The target is the Enkurin domain of the human protein Enkurin.

Target sequence: KRNEEIKKAQEDYDRYIQENLKKAAMKRLSDEEREAVLQGLKKNWEEVHKEFQSLSVFIDSIPKKIRKQRLEEEMKQLEHDIGIIEKHKIIYI

Starting binder, a nanobody (VHH): QLQLVESGGGLVQAGGSMRLSCAASRNFDYYNQGWHRQAPGKQRELVAKILVDNTEYADSVKGRFTISRDNTKNTVYLQMNSLKVEDTAVYYCAASRYFSGGEYWGQGTQVTVSS

Predicted starting complex, target first:
Amino acid sequence: KRNEEIKKAQEDYDRYIQENLKKAAMKRLSDEEREAVLQGLKKNWEEVHKEFQSLSVFIDSIPKKIRKQRLEEEMKQLEHDIGIIEKHKIIYI
Amino acid sequence: QLQLVESGGGLVQAGGSMRLSCAASRNFDYYNQGWHRQAPGKQRELVAKILVDNTEYADSVKGRFTISRDNTKNTVYLQMNSLKVEDTAVYYCAASRYFSGGEYWGQGTQVTVSS
């Protein structure tokens, strides 16, 4: 399952690159910018995760269940971007 | 979901200045952040964007507009100087993820520049 997630992240990034190379110039991140983006994304993940954990203690309604599902999806999206940046030394955006 | 709220718009005389603010509902420092505008009858266009420390501006606003942010307030700003009637538009704050798609937009704030 984790291998499937890593494979999907690679395929998404390859598609993103091919599509953007067709349209316009892309910016390459410096090593410092890449590290800053990575740490910022991890911090956002931690914030969402903390909020997620606070909900799991008090899930007693349908609106809270929906919010929990939304937080799970948000974490997955952040994990996807983190995985791309951690895997590639050269990042274009 | 990330929510963005613009403020600071209004009526200003040509040659004047105005500062727009966009407050986010949670930390968004490492999203692509930007300002777009849409004048009546025209397509929405990028005005300025910022990623990390890199800024980009539309040619029509270079030297007059400055994008900046305050990470402690989850807020991005657009300082507009030497305003022209042509700058009249609804200004939208936008944020987007790098690779996974998805854009977040505010409701917009009207800027009207009178001669």

The site of interest is mostly helical. It takes in target residues from E33 to E51 and from R70 to I85, along with loop residues around K27 and I93.

Numbering runs sequentially along each chain and follows no antibody scheme. CDR1, CDR2 and CDR3 are the nanobody's binding loops. Every structure and every change in binding described here is predicted, not measured.

## Mutant 1: N54S and S100A

Does the binder bind the target better with N54S in CDR2 and S100A in CDR3?

Result: No, predicted binding is about the same. Both side chains shrink, but neither this mutant nor the starting design can be placed reliably on the target, so contacts offer no explanation. Neither mutation is kept.

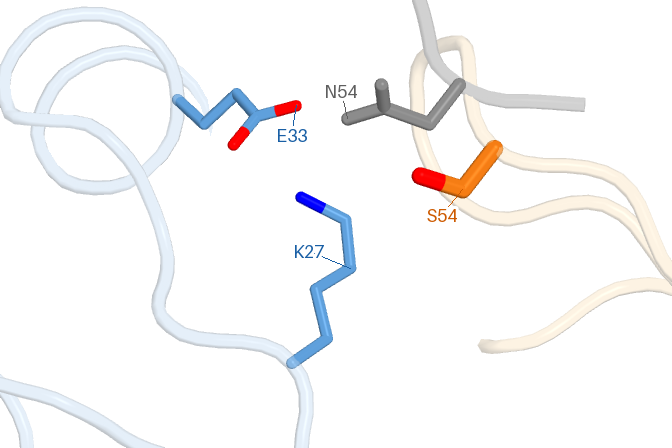
N54S near target K27 and E33, with the old side chain in gray, the new one in orange and target residues in blue. Here and below, any dashes link polar atoms that lie close in one sampled model; some don't hold up in repeat predictions, and the text doesn't count them.

## Mutant 2: N54Y

If I introduce N54Y, does binding go down?

Result: No, it is predicted to hold steady. A large aromatic ring replaces a small amide in CDR2, yet the binder's position remains uncertain. The starting design stays.

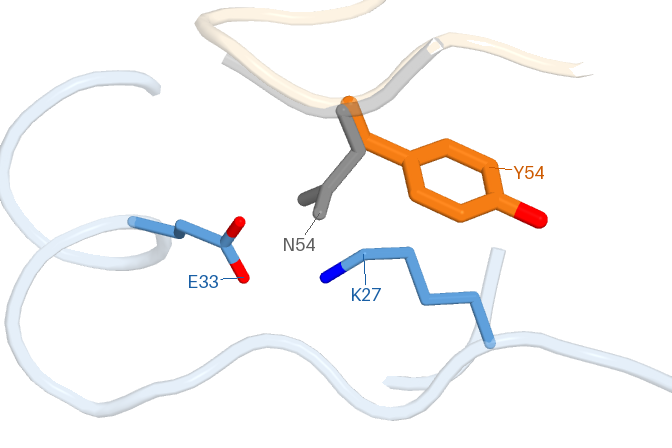
N54Y with target K27 and E33.

## Mutant 3: S100K

What happens to binding when the binder carries S100K?

Result: Predicted binding probably deteriorates. A long, positively charged lysine may fit this part of CDR3 less easily than serine, though there is no dependable model of the complex to confirm it. S100 is retained.

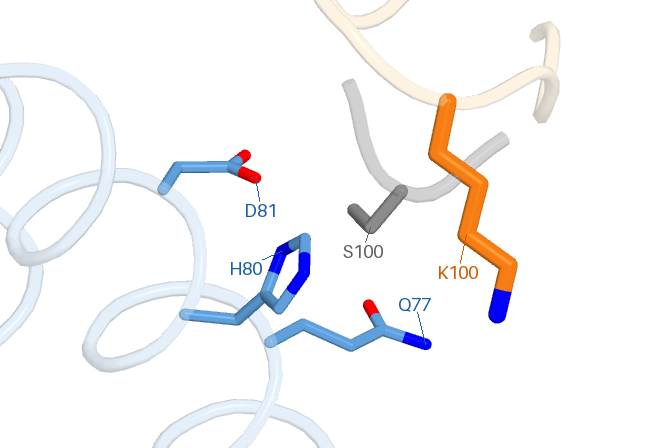
S100K with target Q77, H80 and D81.

## Mutant 4: N54R and F99L

Does binding survive N54R and F99L intact?

Result: Yes, it is predicted to stay about level. CDR2 gains a positive charge, while CDR3 position 99 loses its ring but remains hydrophobic. The binder still finds no clear placement, and the pair is set aside.

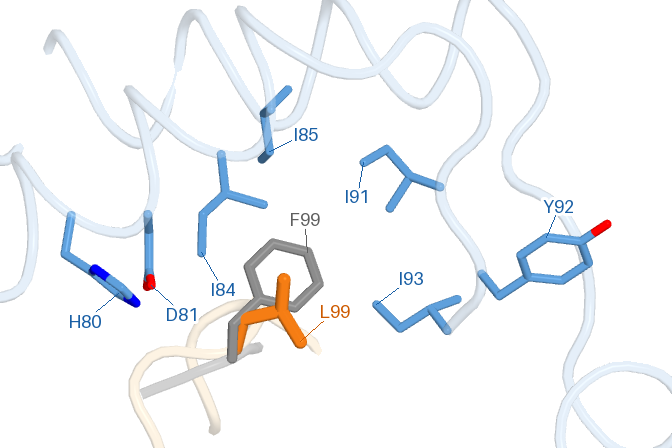
F99L with target residues including I84, I85, I91 and I93.

## Mutant 5: N54S and Y98L

Does the binder do better with N54S and Y98L?

Result: No, the prediction is about the same. This mutant does have contacts to inspect. In CDR2, binder S54 rests against target K27 and hydrogen-bonds to it and to E33. In CDR3, the backbone of binder L98 hydrogen-bonds to target Y16. These contacts bring no evident advantage, and the starting design remains the best design so far.

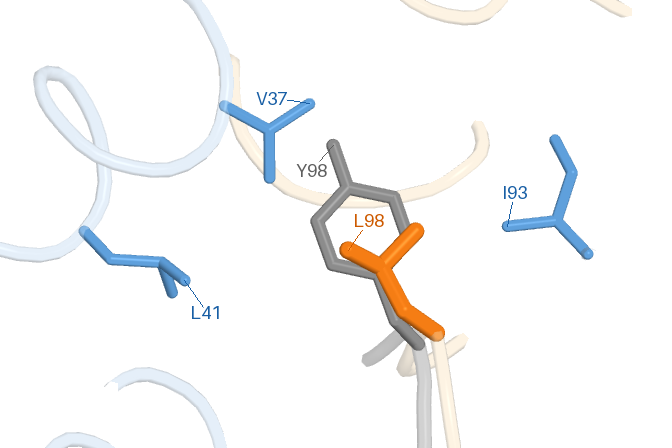
Y98L with target V37, L41 and I93.

## Mutant 6: N54R and F99K

So if I introduce N54R and F99K, does binding go down?

Result: Yes, predicted binding drops. There is no trustworthy placement, but this binder differs from mutant 4 only in having lysine instead of leucine at position 99. That suggests the position prefers a hydrophobic side chain to a charged one. Both mutations are discarded.

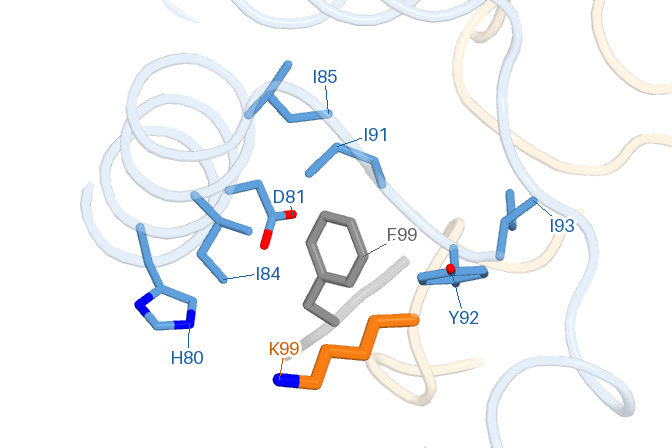
F99K with target residues including D81, I84, I85 and I91.

## Mutant 7: F99Y

What happens to binding when CDR3 carries F99Y?

Result: Binding is predicted to deteriorate. Tyrosine adds only a hydroxyl to phenylalanine, and burying a hydroxyl without a partner is costly. With the geometry unresolved this is an inference, but it fits leucine being tolerated here and lysine faring poorly. F99 stays.

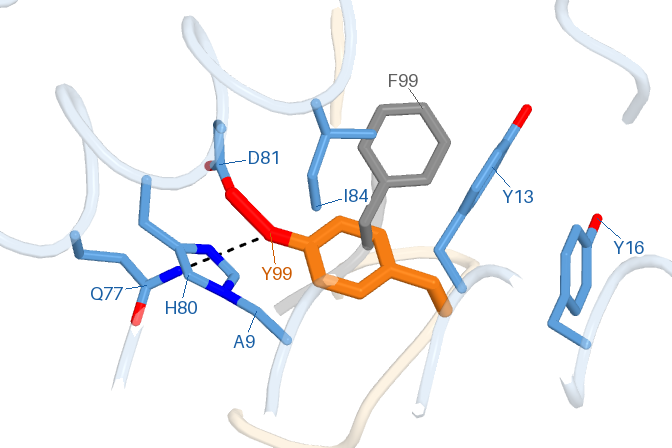
F99Y with target residues including Y13, Y16, H80 and I84.

## Mutant 8: S100G

Does binding survive S100G intact?

Result: Yes, computed binding is essentially unchanged. Glycine removes the side chain at this CDR3 position and makes no lasting contact with the target. The mutation is not carried forward.

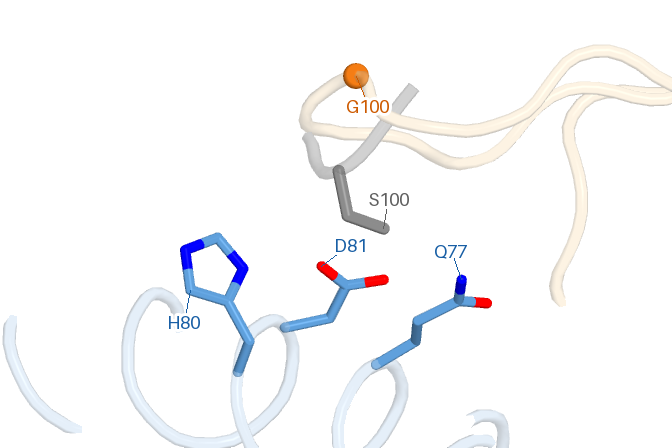
S100G with target Q77, H80 and D81.

## Mutant 9: R97P

Does the binder bind the target better with R97P in CDR3?

Result: Yes, it is predicted to bind slightly better. Where the starting design has no settled position, this mutant sits with P97 against target Q77. Proline may help by restricting the loop, or the benefit may come from removing a long, charged arginine. This becomes the best design so far.

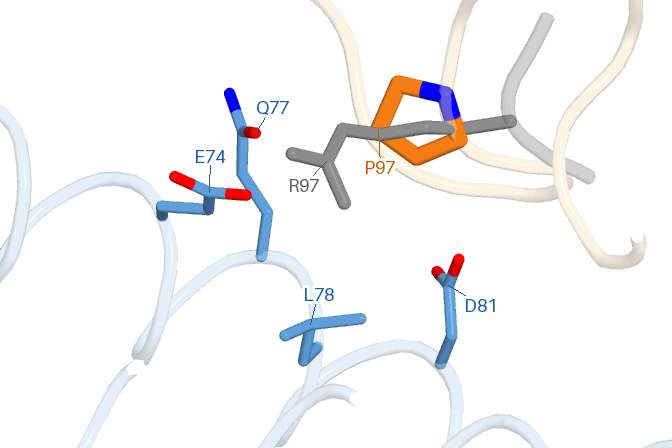
R97P with target E74, Q77, L78 and D81.

## Mutant 10: Y30V and P97S

If I now introduce Y30V in CDR1 and P97S in CDR3, does binding go down?

Result: No, predicted binding goes up by a large margin. Binder Y30 lies against target A36, V37, G40 and L41, and the smaller V30 settles on G40 and L41. Glycine leaves the helix surface open at G40, which may suit a compact hydrophobic side chain that lets the loop approach closely.

In CDR3, the proline's contact with target Q77 goes, and S97 only grazes target D81. Binder S100 gains packing against target H80 but loses hydrogen bonds to H80 and D81, and the backbone of binder G101 loses its bond to target Q77. These contacts do not readily explain so large a gain, and neither mutation can be credited alone. Both are carried forward.

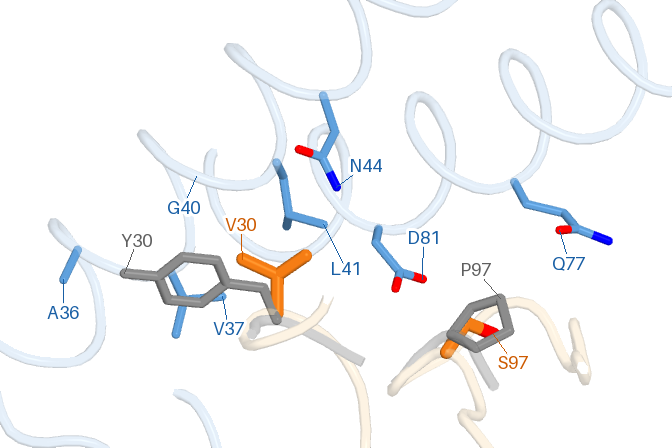
Y30V and P97S with target residues including V37, G40, L41, Q77 and D81.

## Mutant 11: N27Y and V52L

What happens to binding when the binder carries N27Y in CDR1 and V52L in CDR2?

Result: Binding is predicted to improve. Binder Y27 keeps the backbone hydrogen bond that asparagine makes to target N44 and adds packing against target G40. Binder L52 keeps valine's contacts with target K27 and E33 and also reaches target I93.

Binder R26 gains a salt bridge to target E47 and contacts with target N44 and E74. The larger side chains plausibly fill out the interface, although their separate contributions are unknown. Both join the best design so far.

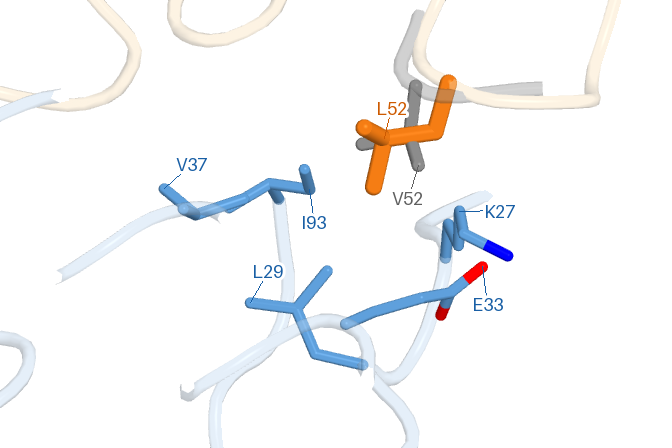
V52L with target K27, L29, E33, V37 and I93.

## Mutant 12: S100G

Does binding survive S100G intact in this newer background?

Result: Yes, it is expected to stay about level. Binder S100 sits against target Q77 and H80, hydrogen-bonds to the backbone of Q77, and bonds through its own backbone to target D81. G100 instead makes a backbone hydrogen bond to H80.

Nearby, binder G101 gains a backbone bond to target Q77, while binder F99 loses its backbone bond to target D81 and meets target Y13. The gains and losses may offset each other. Serine is retained.

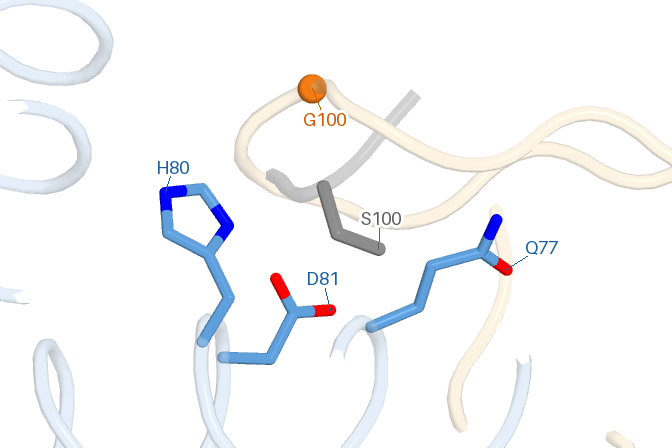
S100G beside target Q77, H80 and D81.

## Mutant 13: Y27N and Y98L

Does the binder bind the target better with Y27N and Y98L?

Result: No, it is predicted to bind worse. Binder N27 only brushes target N44 and E47, giving up tyrosine's packing on G40 and the backbone bond to N44. Binder L98 keeps the backbone bond to target D81 but lacks tyrosine's contacts with target V37 and I93.

Binder R26 leaves target N44 and V48, and its salt bridge to E47 becomes simple packing. Binder N54 gains packing and a hydrogen bond with target K27, apparently too little to compensate. Neither mutation is kept.

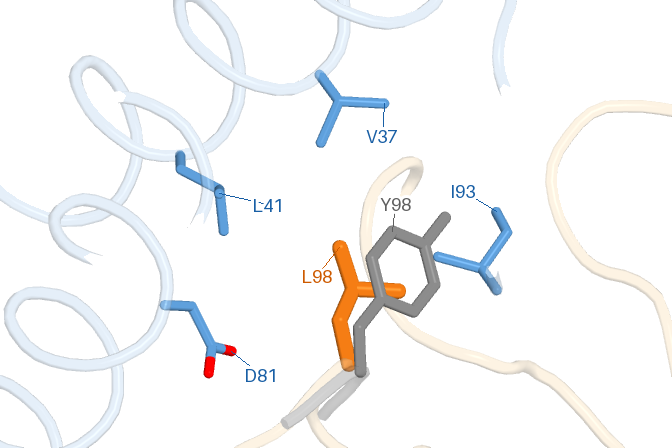
Y98L with target V37, L41, D81 and I93.

## Mutant 14: N54S and Y98L

So if I pair Y98L with N54S instead, does binding go down?

Result: No, it holds steady in the prediction. Binder position 54 only skims target K27 with either side chain. Binder L98 keeps the backbone bond to target D81 and the contact with I93, but loses V37. Elsewhere, binder L52 loses target I93, and binder Q1 gains a backbone bond to target E74.

Leucine seems tolerable at position 98, which points to Y27N as the likelier cause of the decline in mutant 13, though neither mutation is tested alone. The best design so far is unchanged.

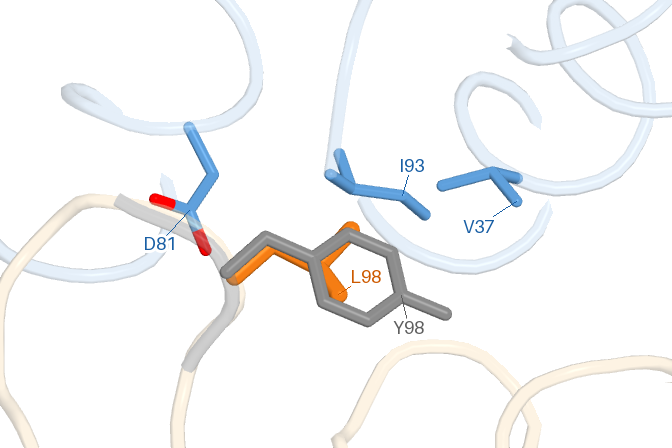
Y98L with target V37, D81 and I93.

## The overall best design

Mutant 11 is the best overall. It carries N27Y, Y30V, V52L and R97S relative to the start and is predicted to bind far better, with moderate confidence in the modelled interface.

Final sequence: QLQLVESGGGLVQAGGSMRLSCAASRYFDVYNQGWHRQAPGKQRELVAKILLDNTEYADSVKGRFTISRDNTKNTVYLQMNSLKVEDTAVYYCAASSYFSGGEYWGQGTQVTVSS

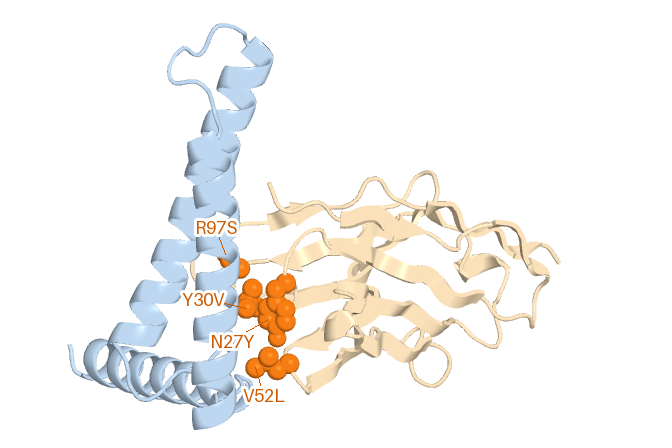
The whole final complex, with the target in pale blue, the binder in pale orange and the side chains that differ from the start as orange spheres.

## What does this target want from a binder?

The predictions favor hydrophobic packing bordered by polar contacts. In CDR3, binder F99 lies among target I84, I85, I91 and I93, Y98 covers target V37 and I93, and the backbone of binder positions 98 to 100 hydrogen-bonds to target D81. Small side chains suit position 100, and the favored design has serine at 97.

In CDR1, the predictions favor a compact V30 against target V37, G40 and L41, with an aromatic Y27 over G40. In CDR2, binder L51 and L52 both reach target I93. Complementary charges complete the modelled interface: binder R26 pairs with target E47, E51 and E74, and binder D53 with target K27, though neither binder residue is tested by mutation.

The predictions argue against lysine or tyrosine at binder position 99, against giving up Y27 and Y98 together, and probably against lysine at 100. None of the replacements tried at binder position 54 shows a predicted benefit.